# Reading a helix-and-sheet minibinder against a phytocyanin domain

## How the starting design sits

The target is a phytocyanin domain-containing protein from green algae of the Closterium peracerosum-strigosum-littorale complex. The binder is an 83-residue minibinder. Every structure and outcome below is a model's prediction; nothing here has been measured in a laboratory.

Target sequence: MSLHRQTLLLCLTALALAAPLTAQAKTYYVGGGLKLTKRGTWSKKNLNPWGVGFQKRWSAPAEIKTGDQLVFIWNTKANVYQYNGGDEGDYDACLKNSERGTMLAPTSLFGRYTYKAEESCVTLFFASTVGCKKGLKFKTSVAC

Starting binder sequence: MKKIISADIFIKREGDDFIVKIRVEDKEVTFKVSPNKIKPLPPEEQEKIAKKILKKAILVILYLFPPKEDYEIKIKNFKIELD

In the modelled complex, one binder helix does most of the work. Its L59, L62 and Y63 lie over a largely greasy patch of the target that includes L34, L47, P49, I73 and F110. V60 and K56 face the target's W42, and I58 meets F110. Beside the helix, strand 3 of the binder brings F31 and K32 to the target's G40, T41 and W42. After the helix, P66 rests on the target's R112.

## The helix face over L34, I73 and F110

What does the L59R/L62N mutant do? In the parent sequence, L59 sits on the target's L47, P49, I73 and N75. L62 covers I73, F110 and G111, and its backbone hydrogen-bonds to R112.

Result: The mutant is predicted to be strongly deleterious, and the parent sequence stands. The model finds no placement it trusts, so new contacts cannot be read. A likely reason is that a charged and a polar side chain suit this greasy surface poorly; the two changes are not separated.

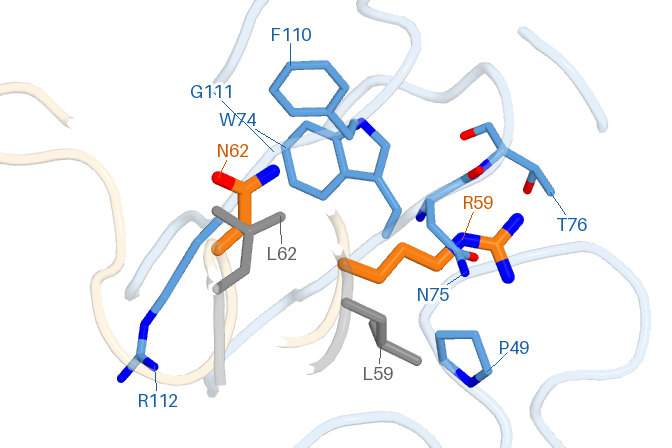
L59R and L62N, old side chains gray and new ones orange, with target residues including P49, W74, F110 and R112 in blue. Here and below, any dashes link polar atoms that lie close in one sampled model; a bond that most other predictions lack is treated as absent in the text.

What does V60S do on its own? V60 lies on the helix, against the target's L34 and W42.

Result: Predicted binding is weaker, and the change is dropped. Again the pose is too uncertain to give contacts. Serine is smaller and more polar than valine, which probably makes it a poorer partner for L34 and W42.

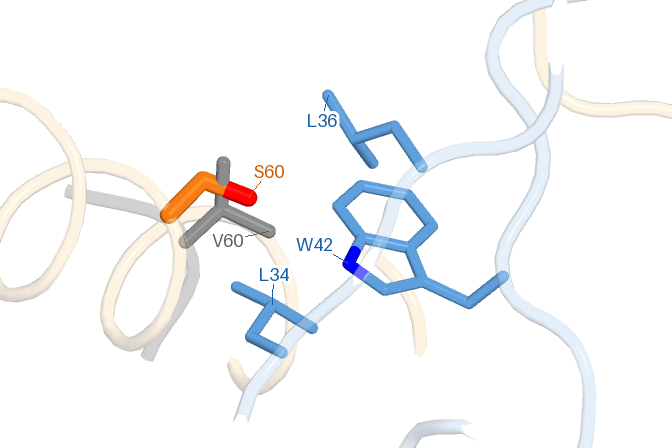
V60S, with the target's L34, L36 and W42.

How does the Y63E/P67L mutant compare? Y63 nestles among the target's Y29, G33, L34 and I73, and its side chain hydrogen-bonds to the backbone of L34. P67, in the loop after the helix, only grazes R112.

Result: The mutant comes out far behind in the prediction, so the parent sequence is kept. No reliable pose emerges. Glutamate brings a negative charge and no ring to a mostly apolar pocket, a plausible cause, though P67L changes too.

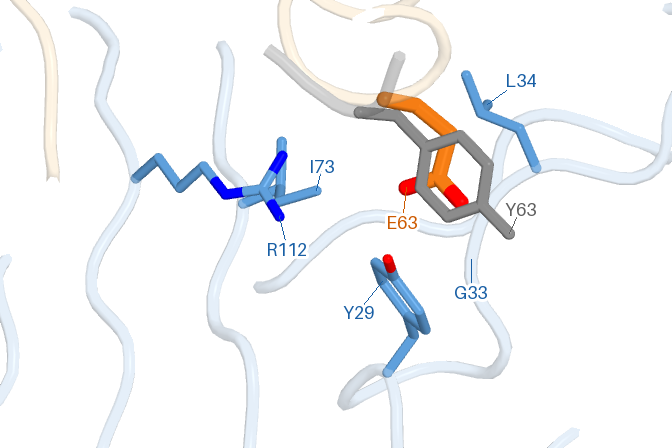
Y63E, with the target's Y29, G33, L34, I73 and R112.

What if L62A and Y63M are made together? L62 still covers I73, F110 and G111 of the target, and Y63 still fills the site around Y29 and L34.

Result: This mutant is less likely to bind, by the model, and neither change is kept. Its placement is also unsettled. Alanine is much smaller than leucine and methionine lacks tyrosine's ring, so lost apolar and aromatic surface may be to blame, in unknown shares.

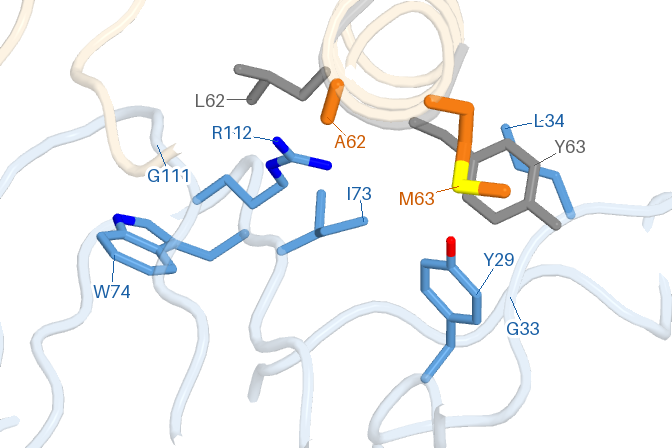
Y63M and L62A, with target residues including Y29, L34, I73 and R112.

## The loop at 70 and the helix near W42

What does D70G do? D70 lies in the loop between the helix and the last strand, with no lasting contact to the target.

Result: The change is predicted to be beneficial and joins the parent sequence. G70 touches nothing on the target either. Elsewhere, L64 gains contact with the target's L34 while V60 loses it. These contacts do not explain the gain.

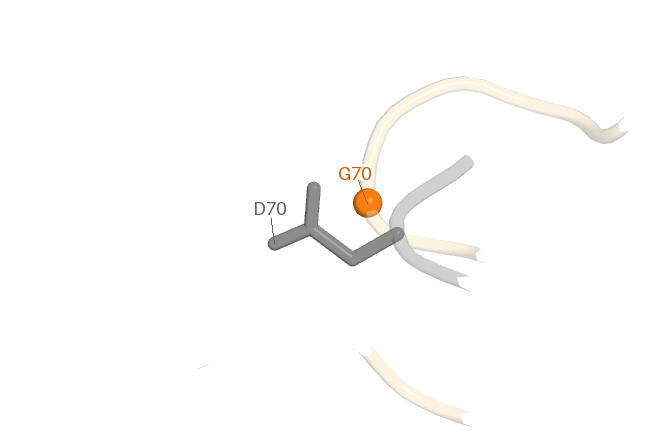
D70G, with no target residue close enough to be drawn.

With D70G in place, how does the K56I/P66Q mutant fare? K56, on the helix, now only brushes the target's W42 and N75. P66 rests on R112.

Result: Predicted binding is much weaker, and the parent sequence stays as it is. I56 settles on W42 and Q66 keeps R112, so neither site looks broken. V60 loses W42 and L64 loses L34, and this lost apolar contact may contribute.

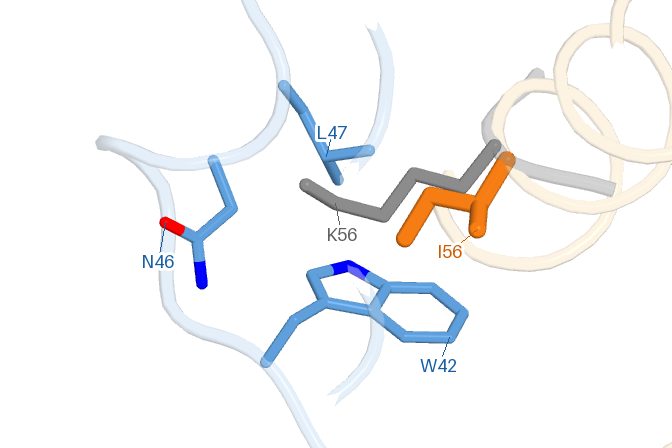
K56I, with the target's W42, N46 and L47.

What does the K56E/I73L mutant do? K56 has the same light touch on W42 and N75. The binder's own I73, on strand 4, just reaches the target's F110.

Result: The mutant comes out ahead in the prediction, and both changes are carried forward. E56 hydrogen-bonds to the target's W42 and also lies against W42 and L47, while L73 rests on F110. F31 gains L36 and G40, V33 gains W42, and L64 loses L34. Glutamate's polarity may suit the new hydrogen bond, but the credit cannot be divided between the changes.

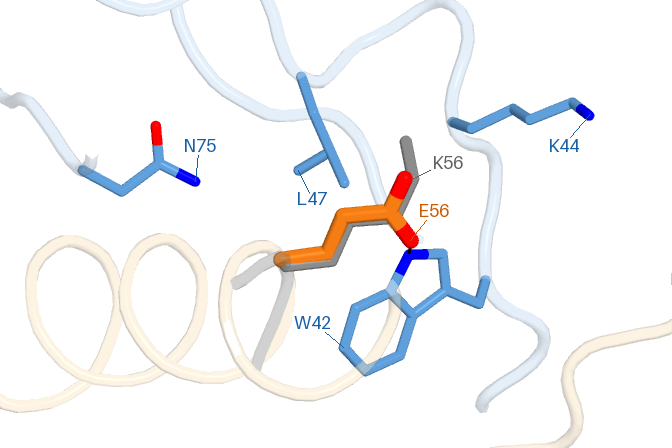
K56E, with the target's W42, K44, L47 and N75.

## Position 59 and the loop at 34

How does the S34N/L59W mutant behave? S34, in the loop after strand 3, has no steady target contact. L59 covers the target's L47, P49, I73, W74 and N75.

Result: It is more likely to bind, by the model, and both changes enter the parent sequence. W59 keeps all five neighbours and adds G33, L34 and N48, and its side chain hydrogen-bonds to the backbone of I73. L62 gains R112, while N34 still touches nothing. Tryptophan's larger aromatic surface is a reasonable explanation, though this mutant alone does not prove it.

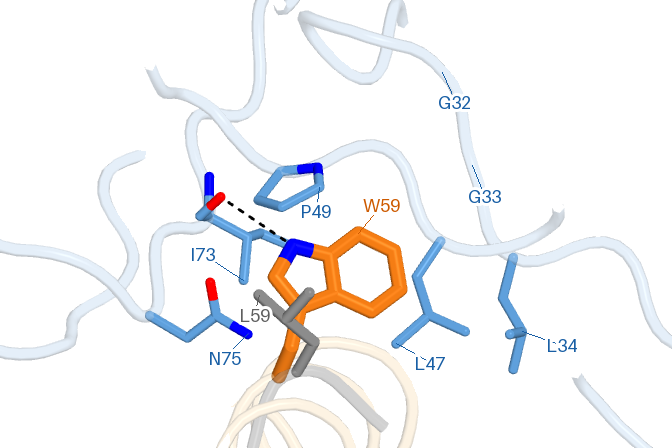
L59W, with target residues including G33, L34, L47, P49 and I73.

What does the N34T/W59L mutant do? N34 makes no steady contact, and W59 spans the target from G33 and L34 to W74 and N75.

Result: Predicted binding is weaker, so N34 and W59 remain. L59 loses G33, L34, N48 and the hydrogen bond to I73. Elsewhere, Y63 regains its hydrogen bond to the backbone of L34, but F31 loses L36, E56 loses its hydrogen bond to W42, and L62 loses R112. The smaller side chain at 59 probably matters; the part played by N34T is unclear.

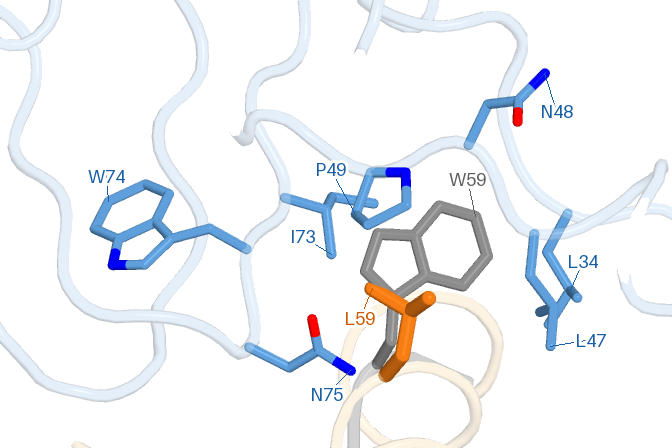
W59L, with target residues including L34, L47, P49, I73 and W74.

And the W59L/V60I mutant? W59 has the broad contacts just described, and V60 touches the target's L34 and W42.

Result: The pair is predicted to be deleterious, and the parent sequence holds. L59 again gives up G33, L34, N48 and its hydrogen bond, and L62 loses R112. I60 keeps both of V60's contacts, so the smaller residue at 59 is the likelier cause, though not a proven one.

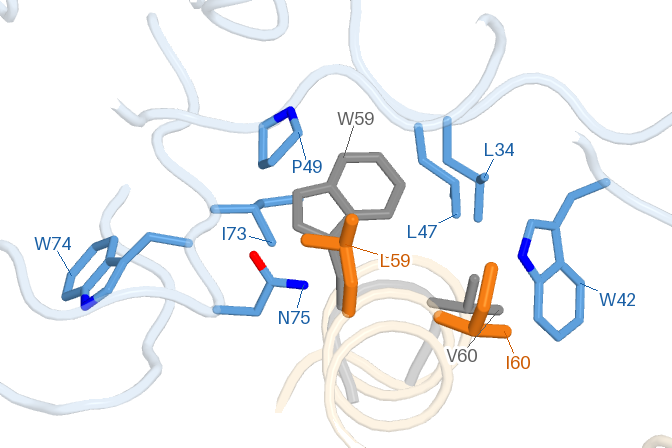
W59L and V60I, with target residues including L34, W42, P49 and I73.

## Strand 2 and the helix

What does the I22H/K55G mutant do? I22, on strand 2, has no steady target contact. K55, on the helix, uses its backbone to hydrogen-bond to the target's N75.

Result: The mutant comes out behind in the prediction and is set aside. G55 keeps the bond, as a backbone contact can, and H22 touches nothing. The backbone of Y63 gains a hydrogen bond to R112, but V20 loses W42 and V60 loses L34. Those lost apolar contacts may explain the drop.

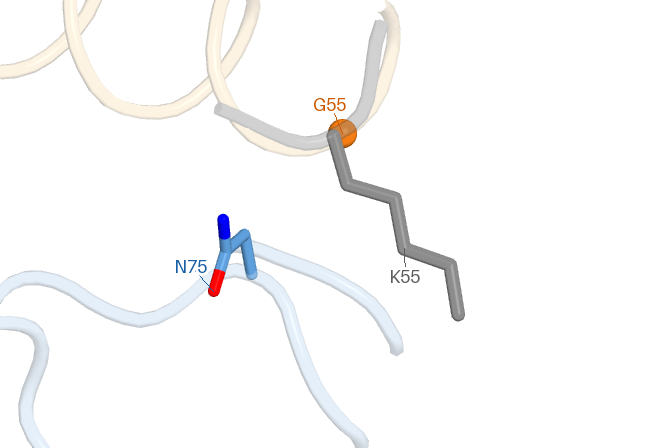
K55G, with the target's N75.

How does the L62M/Y63V mutant compare? L62 touches the target's I73, F110, G111 and R112, with its backbone bonded to R112. Y63 sits among Y29, G33, L34 and I73.

Result: It is predicted to be strongly deleterious, and neither change is kept. The model offers no dependable pose. Valine is smaller than tyrosine and has no ring, which may leave the pocket poorly filled, but L62M could share the blame.

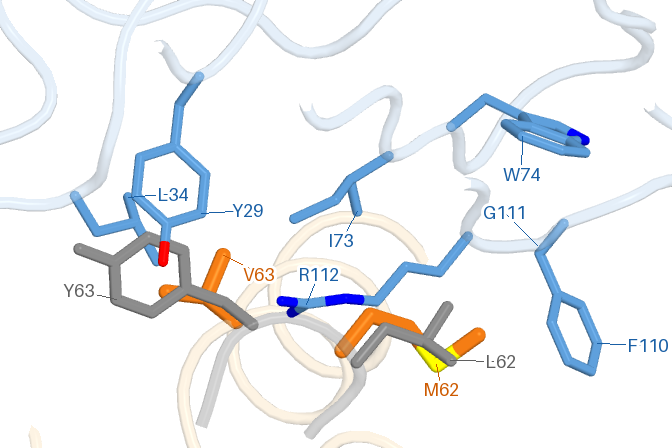
L62M and Y63V, with target residues including Y29, L34, I73, F110 and R112.

What does the I22Y/I58Y mutant do? I22 has no steady contact, while I58 rests on the target's F110.

Result: Predicted binding is much weaker, and both isoleucines stay. Y22 reaches W42 and Y58 still meets F110, yet L62 loses F110 and R112. The added bulk may disturb L62; which tyrosine matters more is unknown.

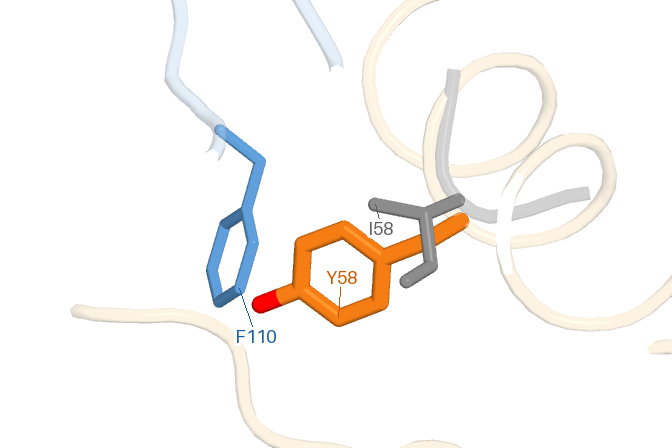
I58Y, with the target's F110.

And the A57M/W59Y mutant? A57, on the helix, skims the target's W42. W59 covers its wide patch and hydrogen-bonds to the backbone of I73.

Result: The mutant is far less likely to bind, by the model, and the parent sequence is unchanged. No trustworthy placement appears. Tyrosine is aromatic but smaller than tryptophan, so it may cover less of the patch; the bulkier M57 is an equally open suspect.

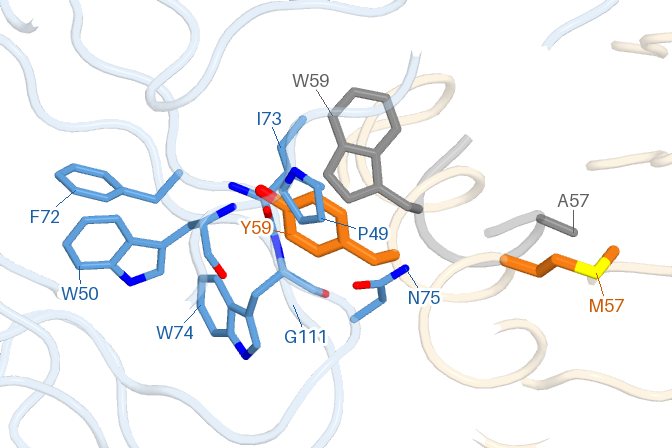
W59Y and A57M, with target residues including P49, I73, W74 and N75.

## Strand 3 and the helix

What does the F31L/L73V mutant do? F31, on strand 3, lies on the target's L36 and W42. The binder's L73 only grazes F110.

Result: It falls far behind in the prediction, and both changes are dropped. L31 keeps W42 but loses L36, and V73 still grazes F110. Y63 gains a backbone hydrogen bond to R112, while L62 loses its packing there. Losing the aromatic ring at 31 is a likely factor, not an isolated one.

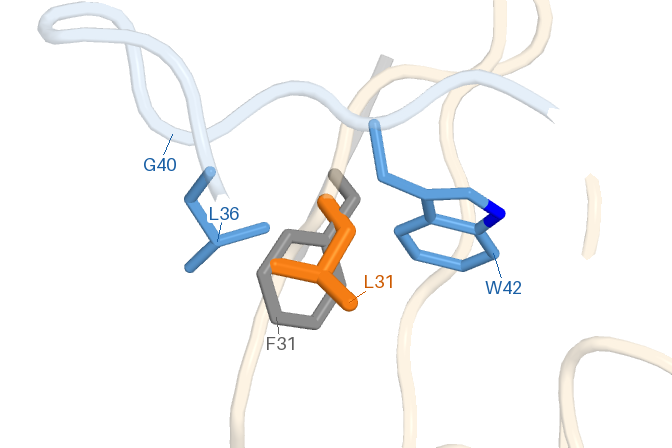
F31L, with the target's L36, G40 and W42.

What does W59L do alone? W59 covers eight target residues, from G33 to N75, and bonds to the backbone of I73.

Result: The change is predicted to be deleterious, so W59 stays. L59 keeps P49, I73, W74 and N75 but loses G33, L34, L47, N48 and the hydrogen bond; L62 also loses R112. With nothing else altered, the drop belongs to position 59, and leucine's smaller, non-aromatic side chain is the natural explanation.

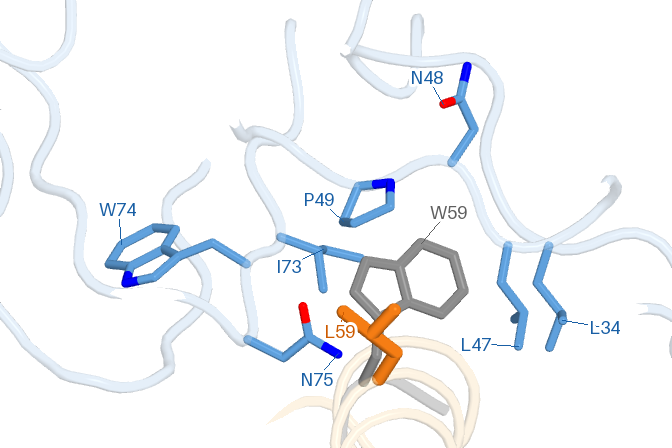
W59L, with target residues including L34, L47, P49, I73 and W74.

How does the F31Q/A57M mutant fare? F31 holds the target's L36 and W42, and A57 skims W42.

Result: Predicted binding is much weaker, and the parent sequence remains. Q31 keeps only W42, which M57 now touches too. Y63 gains a backbone bond to R112, but V20 and E56 both lose W42. Polar glutamine is probably a poor stand-in for phenylalanine, although M57 may add to the harm.

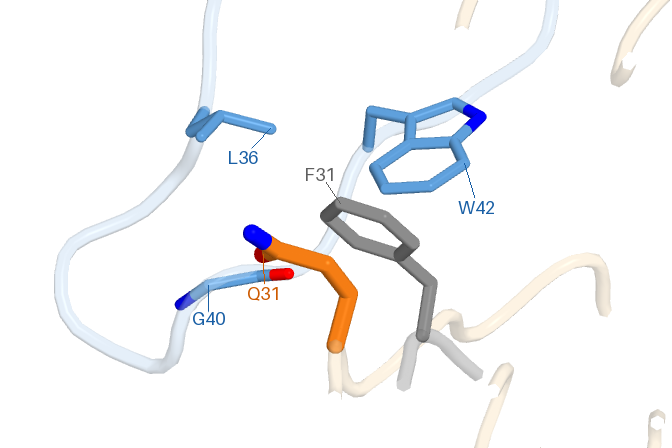
F31Q, with the target's L36, G40 and W42.

## The final design

The overall best is the parent sequence carrying S34N, K56E, L59W, D70G and I73L. It is predicted to bind far better than the starting design, with a confidently modelled interface.

Final binder sequence: MKKIISADIFIKREGDDFIVKIRVEDKEVTFKVNPNKIKPLPPEEQEKIAKKILKEAIWVILYLFPPKEGYELKIKNFKIELD

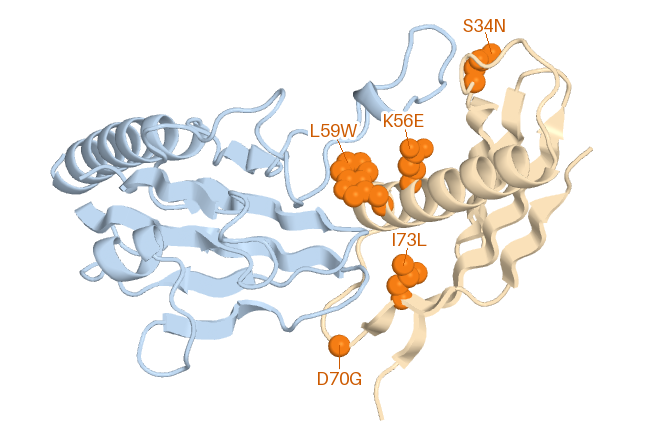
The whole final complex, target pale blue and binder pale orange, with the side chains that differ from the start as orange spheres.

## What this target wants from a binder

The predictions favor a large aromatic side chain at 59, over the target's L47, P49, I73 and W74. Tryptophan beats leucine there in a direct comparison; arginine and tyrosine also fare badly, but alongside other changes.

They favor keeping Y63 near the target's Y29 and L34, and L62 near I73 and F110. Every replacement tried at either site does worse, always in company. At 60, a greasy side chain facing L34 and W42 is preferred, since serine alone weakens the prediction. Isoleucine keeps the contacts but is untested by itself.

Around the target's W42, the favored set is phenylalanine at 31, glutamate at 56 and small alanine at 57, though none of these is isolated. D70G helps alone, without a contact to explain it, and the shares of S34N and I73L are unknown.

What the predictions advise against is charge or polarity in the greasy centre, shrinking the side chain at 59, and judging a change by its own contacts alone: several mutants keep those and still fall behind.